# Editing a nanobody against an OmpA-like domain

The surface this nanobody covers is a largely hydrophobic helix face, together with a neighbouring strand and the first few residues of the chain. It belongs to an OmpA-like domain-containing protein from Alphaproteobacteria. All structures and changes in binding described here are computed, not measured.

Target sequence: MRVNFAFDSAAIALDQKPALRQLCRIMEEMDIKLVRVIGHTDAVGGAAYNQQLSMLRAKEVTRFFADECHIALERLEAVGVGEQFLLNSGNPKADENRRVEFQAVS

Starting nanobody: QVQLVESGGGLVQAGGSLRLSCAASGSIFDIILMGWYRQAPGKERELVAAIFLETFIYYADSVKGRFTISRDNAKNTVYLQMNSLKPEDTAVYYCNFVAQPLGGGGNPLRDYWGKGTPVTVSS

The predicted pose of the binder on its target:
């Protein structure tokens, strides 16, 4: 479950926004008390920097949900995990490692 | 190039059952949302049922207890089992996925829609 990011960026690409708005519609219909947004990086760069970048990516998505969809911030939790959980561990530099994932916490 | 194809619609008498299927063609992808919408003539499209984040299931009040949504992740397919059908269930039913294709590194999250499958429930 992923939002795509360019290398070394936390900015949400314009073509990601329609899908994020569809998620907003579902979240408004469902009584989910908390959605955790988990930011990830690839393995390029230092771990401390990647920890901060991953948190920023998660915060940008929660900001989008709050601003565009008016989802209350208490229903959203941003978490950054840096490069600790690569999607493609066989290629640590792969673009698909730079992502945000979603968890529902009831 | 991902396409969603619905099947299983048709004409059925009130009280009957239908099972809709929606399969994704194309690249394997990580699916966040699988949903069914319907649109009756002259009405807005409405959400009927959805599976969100693999575990959360939603049903509209009008279908609760009669409809069951399920999935087969190996086939990238979502189903809608529709029991105890009523004439007011008559609509075109659309499937919707929100997903990211795997492969090609960092592919964008996208929403996909089927072309729709008509369901008519006669009294």
């Amino acid at each position: 479950m992923r939002v795509n990011f360019a290398f070394d960026s936390a900015a949400i690409a314009l073509d990601q926004k329609p899908a994020l708005r569809q998620l907003c519609r579902i979240m408004e219909e469902m009584d989910i008390k908390l959605v955790r947004v988990i930011g990830h990086t690839d393995a390029v760069g230092g771990a401390a920097y990647n920890q901060q970048l991953s948190m920023l990516r998660a915060k940008e998505v929660t900001r989008f949900f709050a601003d565009e969809c008016h989802i209350a911030l208490e229903r959203l939790e941003a978490v950054g995990v840096g490069e600790q959980f690569l999607l493609n561990s066989g290629n640590p530099k792969a673009d698909e490692n730079r992502r945000v994932e979603f968890q529902a916490v009831s | 190039q991902v396409q969603l194809v619905e099947s299983g619609g048709g004409l059925v008498q009130a009280g009957g059952s239908l099972r809709l299927s929606c399969a994704a063609s194309g690249s394997i992808f990580d699916i966040i949302l699988m949903g069914w919408y319907r649109q009756a003539p002259g009405k807005e499209r409405e959400l009927v049922a959805a599976i969100f984040l693999e575990t959360f299931i939603y049903y509209a009040d009008s279908v609760k207890g009669r409809f069951t949504i399920s999935r087969d992740n190996a086939k990238n397919t979502v189903y809608l089992q529709m029991n105890s059908l009523k004439p007011e269930d008559t609509a075109v039913y659309y499937c919707n996925f929100v997903a990211q294709p795997l492969g090609g590194g960092g592919n964008p999250l996208r929403d996909y829609w089927g072309k729709g499958t008509p369901v008519t429930v006669s009294s």

Residues are numbered sequentially along each chain, not by an antibody scheme. In the starting model, binder Phe52 in CDR2 lies against target Leu23, Ile26, Met27, Met30 and Ile32. CDR1 reaches target Met1 and Arg2, while CDR3 covers the start of the helix. Each candidate is built from, and compared with, the current lead: the best design so far.

## Q100W + R110Q

In CDR3, binder Gln100 rests against target Arg2, and binder Arg110 grazes target Ala19. The pair is predicted to diminish binding and is dropped. No reliable pose emerges, leaving the cause open.

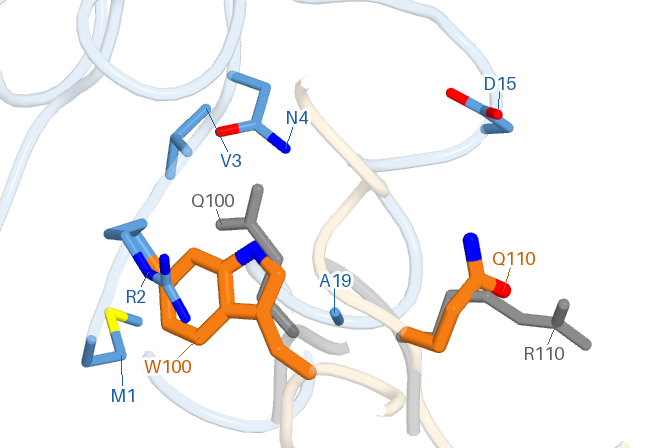
Q100W + R110Q near target Arg2 and Ala19, with old side chains gray, new ones orange and target residues blue. These views use one predicted model apiece and draw its polar contacts as dashes; the discussion ignores those that don't recur across predictions.

## L53I + P108G

Binder Leu53 in CDR2 touches Gln103 and Ala104 on the target strand; Pro108 in CDR3 meets target Asp15. Predicted affinity increases, and this candidate becomes the current lead.

Ile53 keeps both strand contacts and adds target Phe102, while Gly108 only brushes target Arg2, Asn4 and Gln16. Either broader packing or a more flexible loop could be responsible.

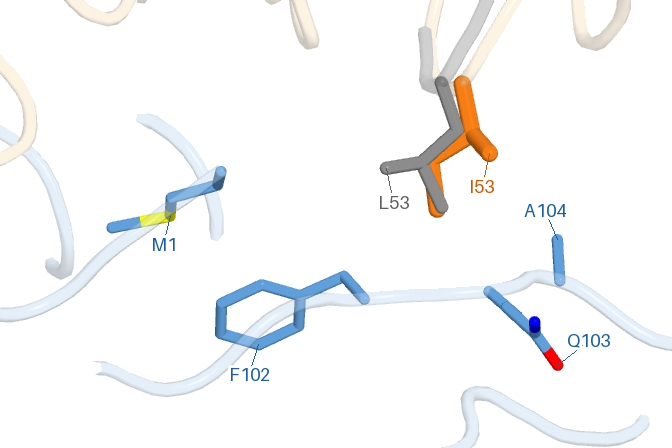
L53I beside target Phe102, Gln103 and Ala104.

## L33D + V98I

Leu33 in CDR1 contacts target Leu23 and Ile26, and Val98 in CDR3 contacts target Gln22 and Leu23. These edits are expected to hurt badly, so the current lead stays. The model cannot place the candidate with confidence. Burying a charged aspartate against hydrophobic residues is a plausible cost, though V98I may contribute.

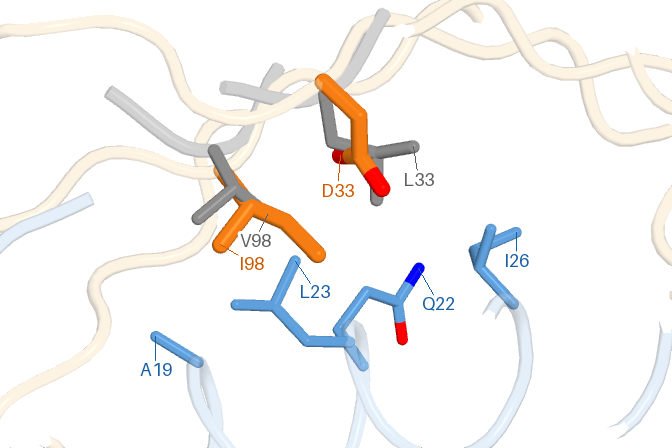
L33D + V98I laid onto the earlier pose, near target Gln22, Leu23 and Ile26.

## I53V + F56W + V98T

Binder Ile53 lies along the target strand. Its CDR2 neighbour Phe56 touches target Met30, Ile32, Ala104 and Ser106, and binder Val98 sits on the helix. Predicted affinity decreases sharply, and none of the edits is kept. There is no dependable pose, but changing the size or polarity of three packed side chains may spoil their fit.

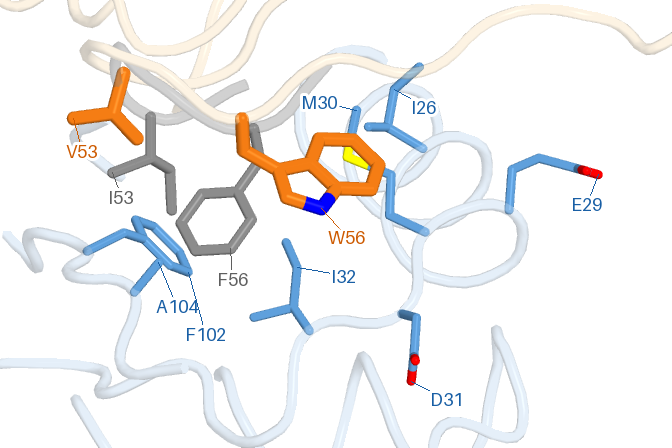
I53V + F56W laid onto the earlier pose, near target Met30, Ile32, Phe102 and Ala104.

## F29Y + I57W

Phe29 in CDR1 leans on target Leu87, and Ile57 in CDR2 just reaches target Met30. Enlarging both is predicted to be damaging, and the candidate is set aside. Its placement is uncertain, so contacts offer no explanation.

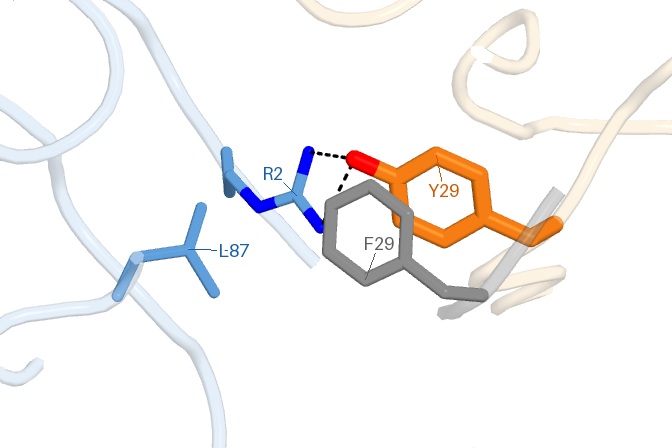
F29Y with target Arg2 and Leu87.

## I32P + V98I + Q100I

Binder Ile32 in CDR1 touches target Met1, Val98 meets target Gln22 and Leu23, and Gln100 meets target Arg2. The combination is expected to hurt and is not carried forward. No clear pose results. Proline might distort CDR1, or position 100 might need its polar amide.

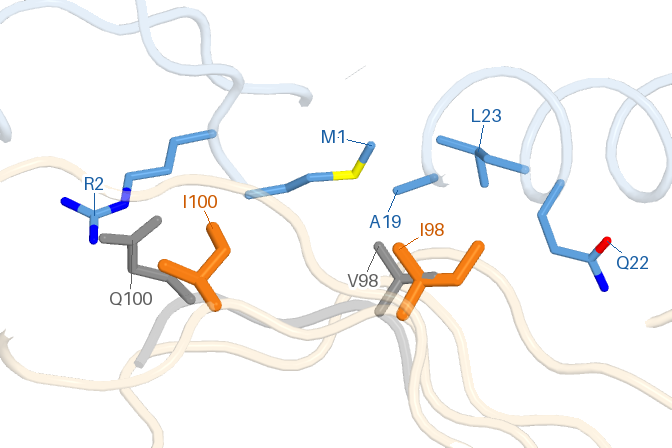
V98I + Q100I near target Arg2, Gln22 and Leu23.

## Y58K + V98Y + G108R

Tyr58 in CDR2 lies against target Glu29 and Met30. Binder Val98 contacts target Gln22 and Leu23, and binder Gly108 makes only glancing contacts. Together these edits are predicted to boost binding, and all three enter the current lead.

The pose shifts. Lys58 retains target Met30, Tyr98 meets target Ile26, and Arg108 skims target Ala19 and Gln22. Binder Leu33 moves from target Leu23 and Ile26 to Met30, and framework Tyr37 loses its hydrogen bond to target Gln22. Binder Phe52 and Gln100 gain target Ala104 and Met1, respectively. The benefit may come from this overall reseating and cannot be assigned to one edit.

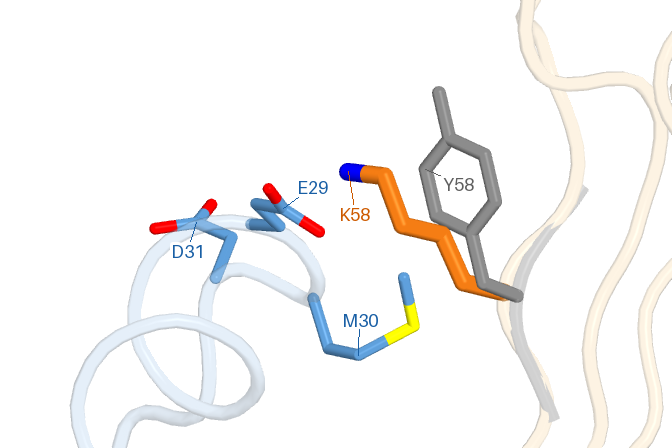
Y58K near target Glu29 and Met30, with the old binder laid onto the new pose.

## I32F + G105L + R108Y

Binder Ile32 still rests on target Met1. In CDR3, Gly105 lightly touches target Asn4 and Gln16, as Arg108 does target Ala19 and Gln22. Predicted affinity decreases greatly, leaving the current lead unchanged. No trustworthy pose is found; added bulk near the target's N-terminus is one possible cause.

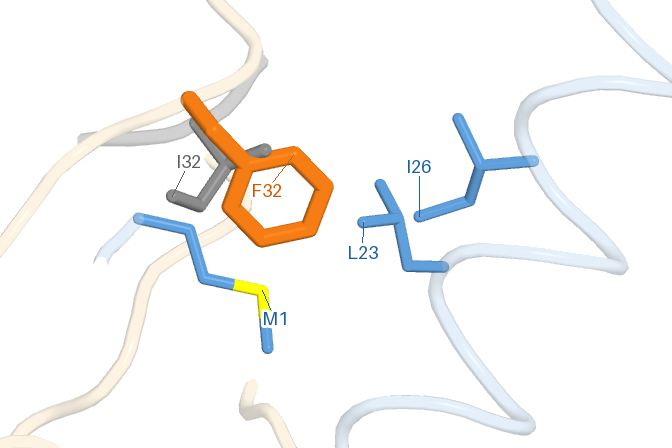
I32F with target Met1, Leu23 and Ile26.

## I32L + N107Y

Binder Ile32 contacts target Met1, while Asn107 in CDR3 touches target Asp15 and shares a backbone-to-backbone hydrogen bond with target Ala19. The pair is predicted to be severely damaging and is discarded. The pose is unresolved. Tyrosine may not fit where the loop runs so close to the helix, or position 32 may depend on isoleucine's shape.

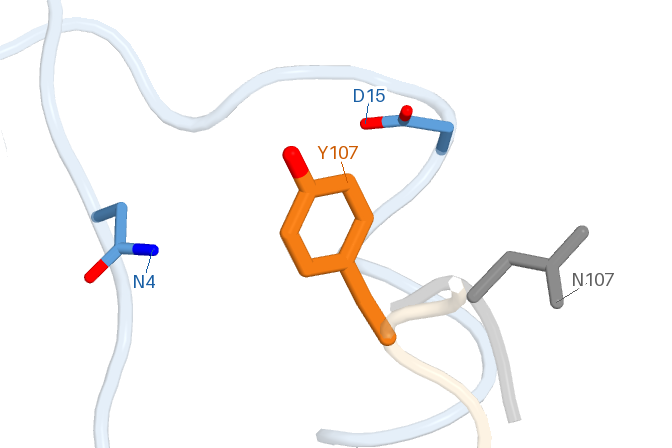
N107Y laid onto the earlier pose, near target Asn4 and Asp15.

## L33F + K58I

Binder Leu33 and Lys58 both touch target Met30. Replacing them is predicted to diminish binding greatly, so both stay. Without a credible pose, one can only suggest that branched isoleucine suits this spot less than a long side chain with a polar tip.

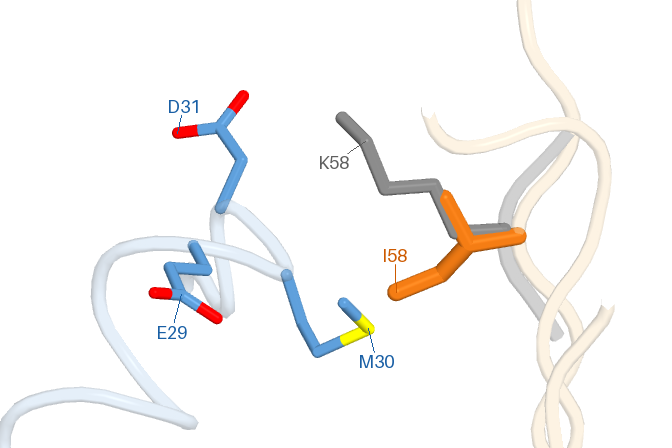
K58I laid onto the earlier pose, beside target Glu29, Met30 and Asp31.

## D30T + G104L

Asp30 in CDR1 forms a salt bridge with target Arg2, and Gly104 in CDR3 grazes target Arg2 and Asn4. This candidate is expected to hurt substantially and is dropped. The model settles on no firm pose. Neutral threonine cannot form the salt bridge, a likely cost, although leucine could also crowd the loop.

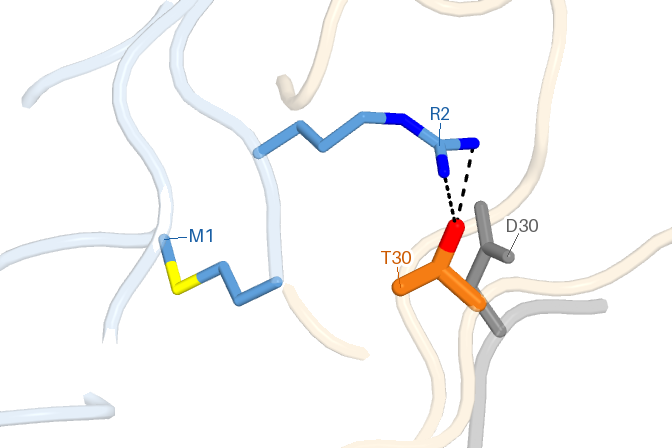
D30T beside target Met1 and Arg2.

## I53L + F56Y

Binder Ile53 now touches target Phe102, and binder Phe56 sits among target Met30, Ile32, Ala104 and Ser106. The edits are predicted to be advantageous and join the current lead, restoring the original leucine at position 53.

Tyr56 keeps the ring's contacts and adds hydrogen bonds to the backbone of target Met30 and Asp31. Leu53 touches target Phe102 and Ala104, while binder Phe52 loses the latter. A hydroxyl that adds polar bonds without sacrificing packing is an attractive explanation, though its effect is not isolated.

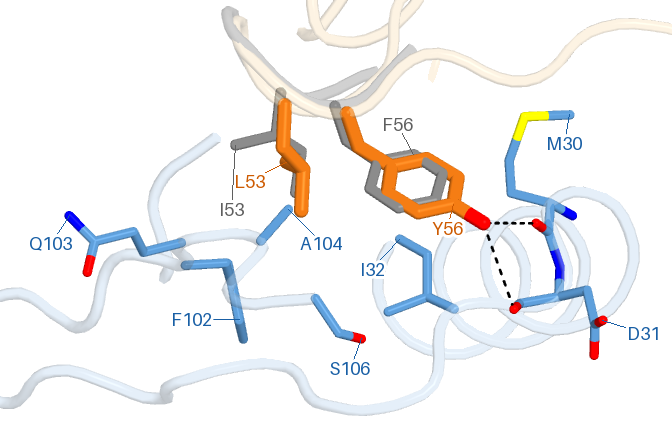
I53L + F56Y with target Met30, Asp31, Phe102 and Ala104.

## Y56W + L109M

Binder Tyr56 makes the contacts just described. Leu109 in CDR3 lies against target Met1, Ala19 and Gln22, and its backbone hydrogen-bonds to that glutamine. Predicted affinity decreases steeply, and the current lead stands.

Trp56 loses the bond to target Asp31 and the packing against Met30, while Met109 merely brushes target Ala19. Binder Asp30 and Leu53 gain contacts, but Tyr37 and Gln100 lose hydrogen bonds. Both edited sites appear to fit less closely.

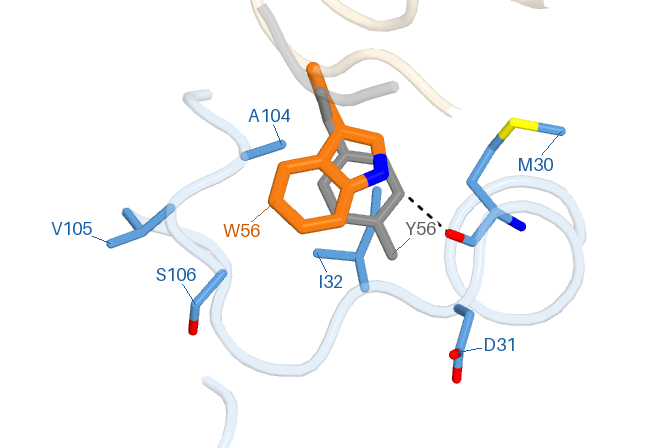
Y56W among target Met30, Asp31, Ile32, Ala104 and Ser106.

## L33F + F52L

Binder Leu33 touches target Met30, and binder Phe52 spans target Leu23, Ile26, Met27, Met30 and Ile32. The swap is predicted to be tolerated, with essentially no change, and is not adopted.

Phe33 adds target Ile26, while Leu52 gives up target Leu23 and Ile32, so gain and loss may cancel. Since L33F is acceptable here, suspicion for the L33F + K58I result leans toward K58I.

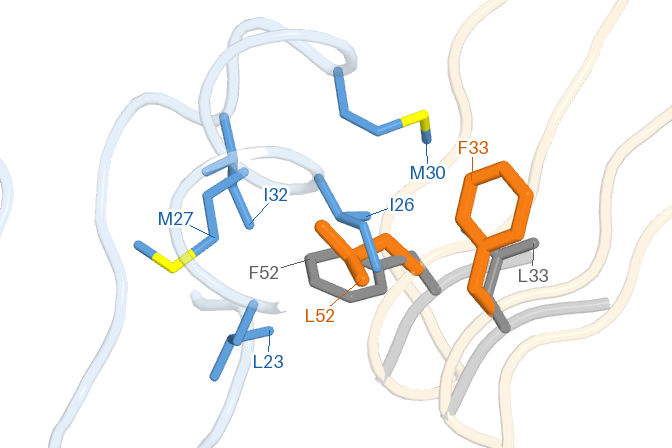
L33F + F52L against target Leu23, Ile26, Met27, Met30 and Ile32.

## Y56N + K58Y + P101D

Binder Tyr56 and Lys58 both contact target Met30, whereas Pro101 in CDR3 has no steady partner. The trio is predicted to diminish binding severely and is rejected.

The nanobody adopts a different pose, with Asn56 at target Tyr49 and Gln52, and Tyr58 at target Ser9, Ala10, Leu53 and Leu56. Losing the ring at position 56 may remove an anchor for the original site.

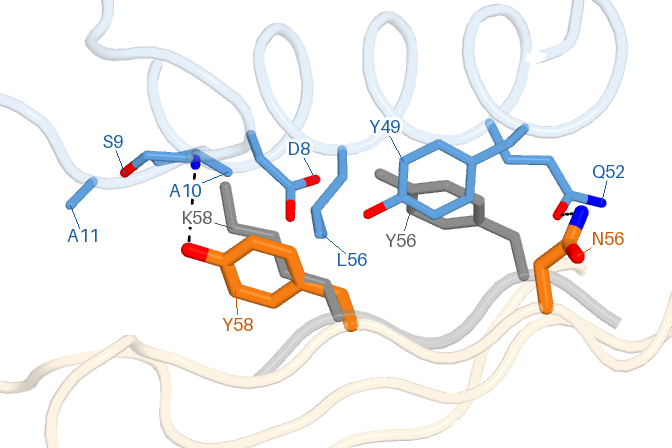
Y56N + K58Y near target Ser9, Ala10, Tyr49 and Gln52, with the old binder laid onto the new pose.

## P101T + R108Y

Binder Pro101 makes no lasting contact, and binder Arg108 now rests on target Pro18. Predicted affinity increases, and both edits are kept.

Thr101 also lacks a steady partner, and Tyr108 stays on target Pro18, so their own contacts explain little. Binder Asn107, however, gains hydrogen bonds to the backbones of target Arg2 and Asp15, plus packing against Ala19. The edits may act indirectly by reshaping CDR3.

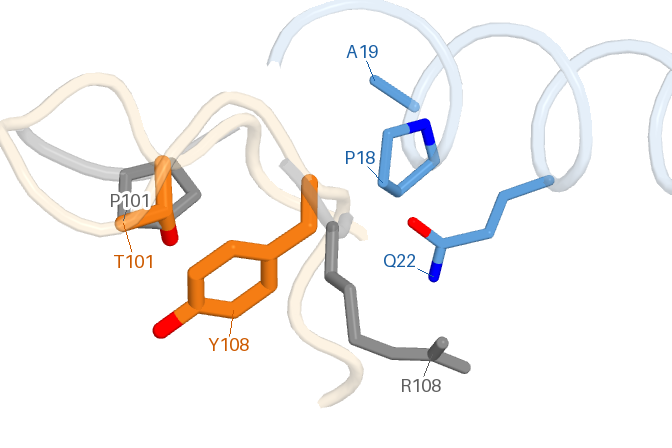
P101T + R108Y with target Pro18, Ala19 and Gln22.

## The final design

The best design carries F56Y + Y58K + V98Y + P101T + P108Y. Its predicted binding is far better than that of the starting nanobody, and its interface is modelled with confidence.

Final sequence: QVQLVESGGGLVQAGGSLRLSCAASGSIFDIILMGWYRQAPGKERELVAAIFLETYIKYADSVKGRFTISRDNAKNTVYLQMNSLKPEDTAVYYCNFYAQTLGGGGNYLRDYWGKGTPVTVSS

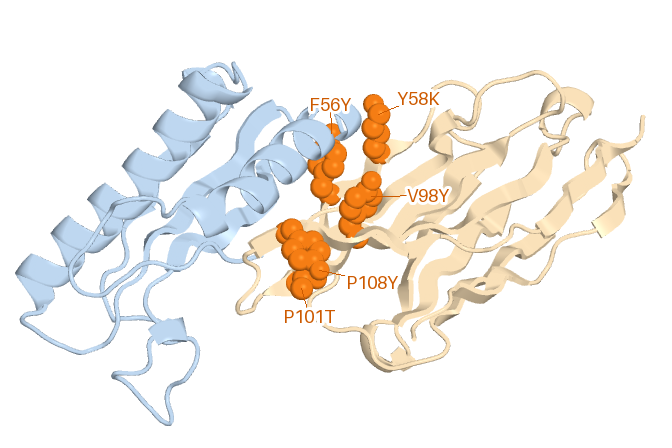
The final complex, with the target pale blue, the binder pale orange and side chains that differ from the start as orange spheres.

## What this target wants from a binder

The predictions favor hydrophobic cover over target Ile26 and Met30, supplied mainly by binder Leu33, Phe52 and Tyr98, with Lys58 alongside. At binder position 56 they favor tyrosine, whose ring packs while its hydroxyl can reach the target backbone. Leucine or isoleucine at 53 covers the strand.

Around the target's N-terminus and the start of the helix, the favored chemistry is mixed. Binder Asp30 pairs with target Arg2, binder Gln100 and Asn107 supply hydrogen bonds, and binder Ile32, Tyr108 and Leu109 provide packing. Position 108 appears permissive, since glycine, arginine and tyrosine each occur in an improved candidate.

The predictions disfavor candidates with aspartate at binder position 33, tryptophan or asparagine at 56, isoleucine at 58, or isoleucine or threonine at 98. They also disfavor those that replace binder Asp30, Ile32, Gln100, Asn107 or Leu109, or put leucine in place of Gly104 or Gly105. Because every edit comes with others, these are inferences from combinations rather than rules for single residues.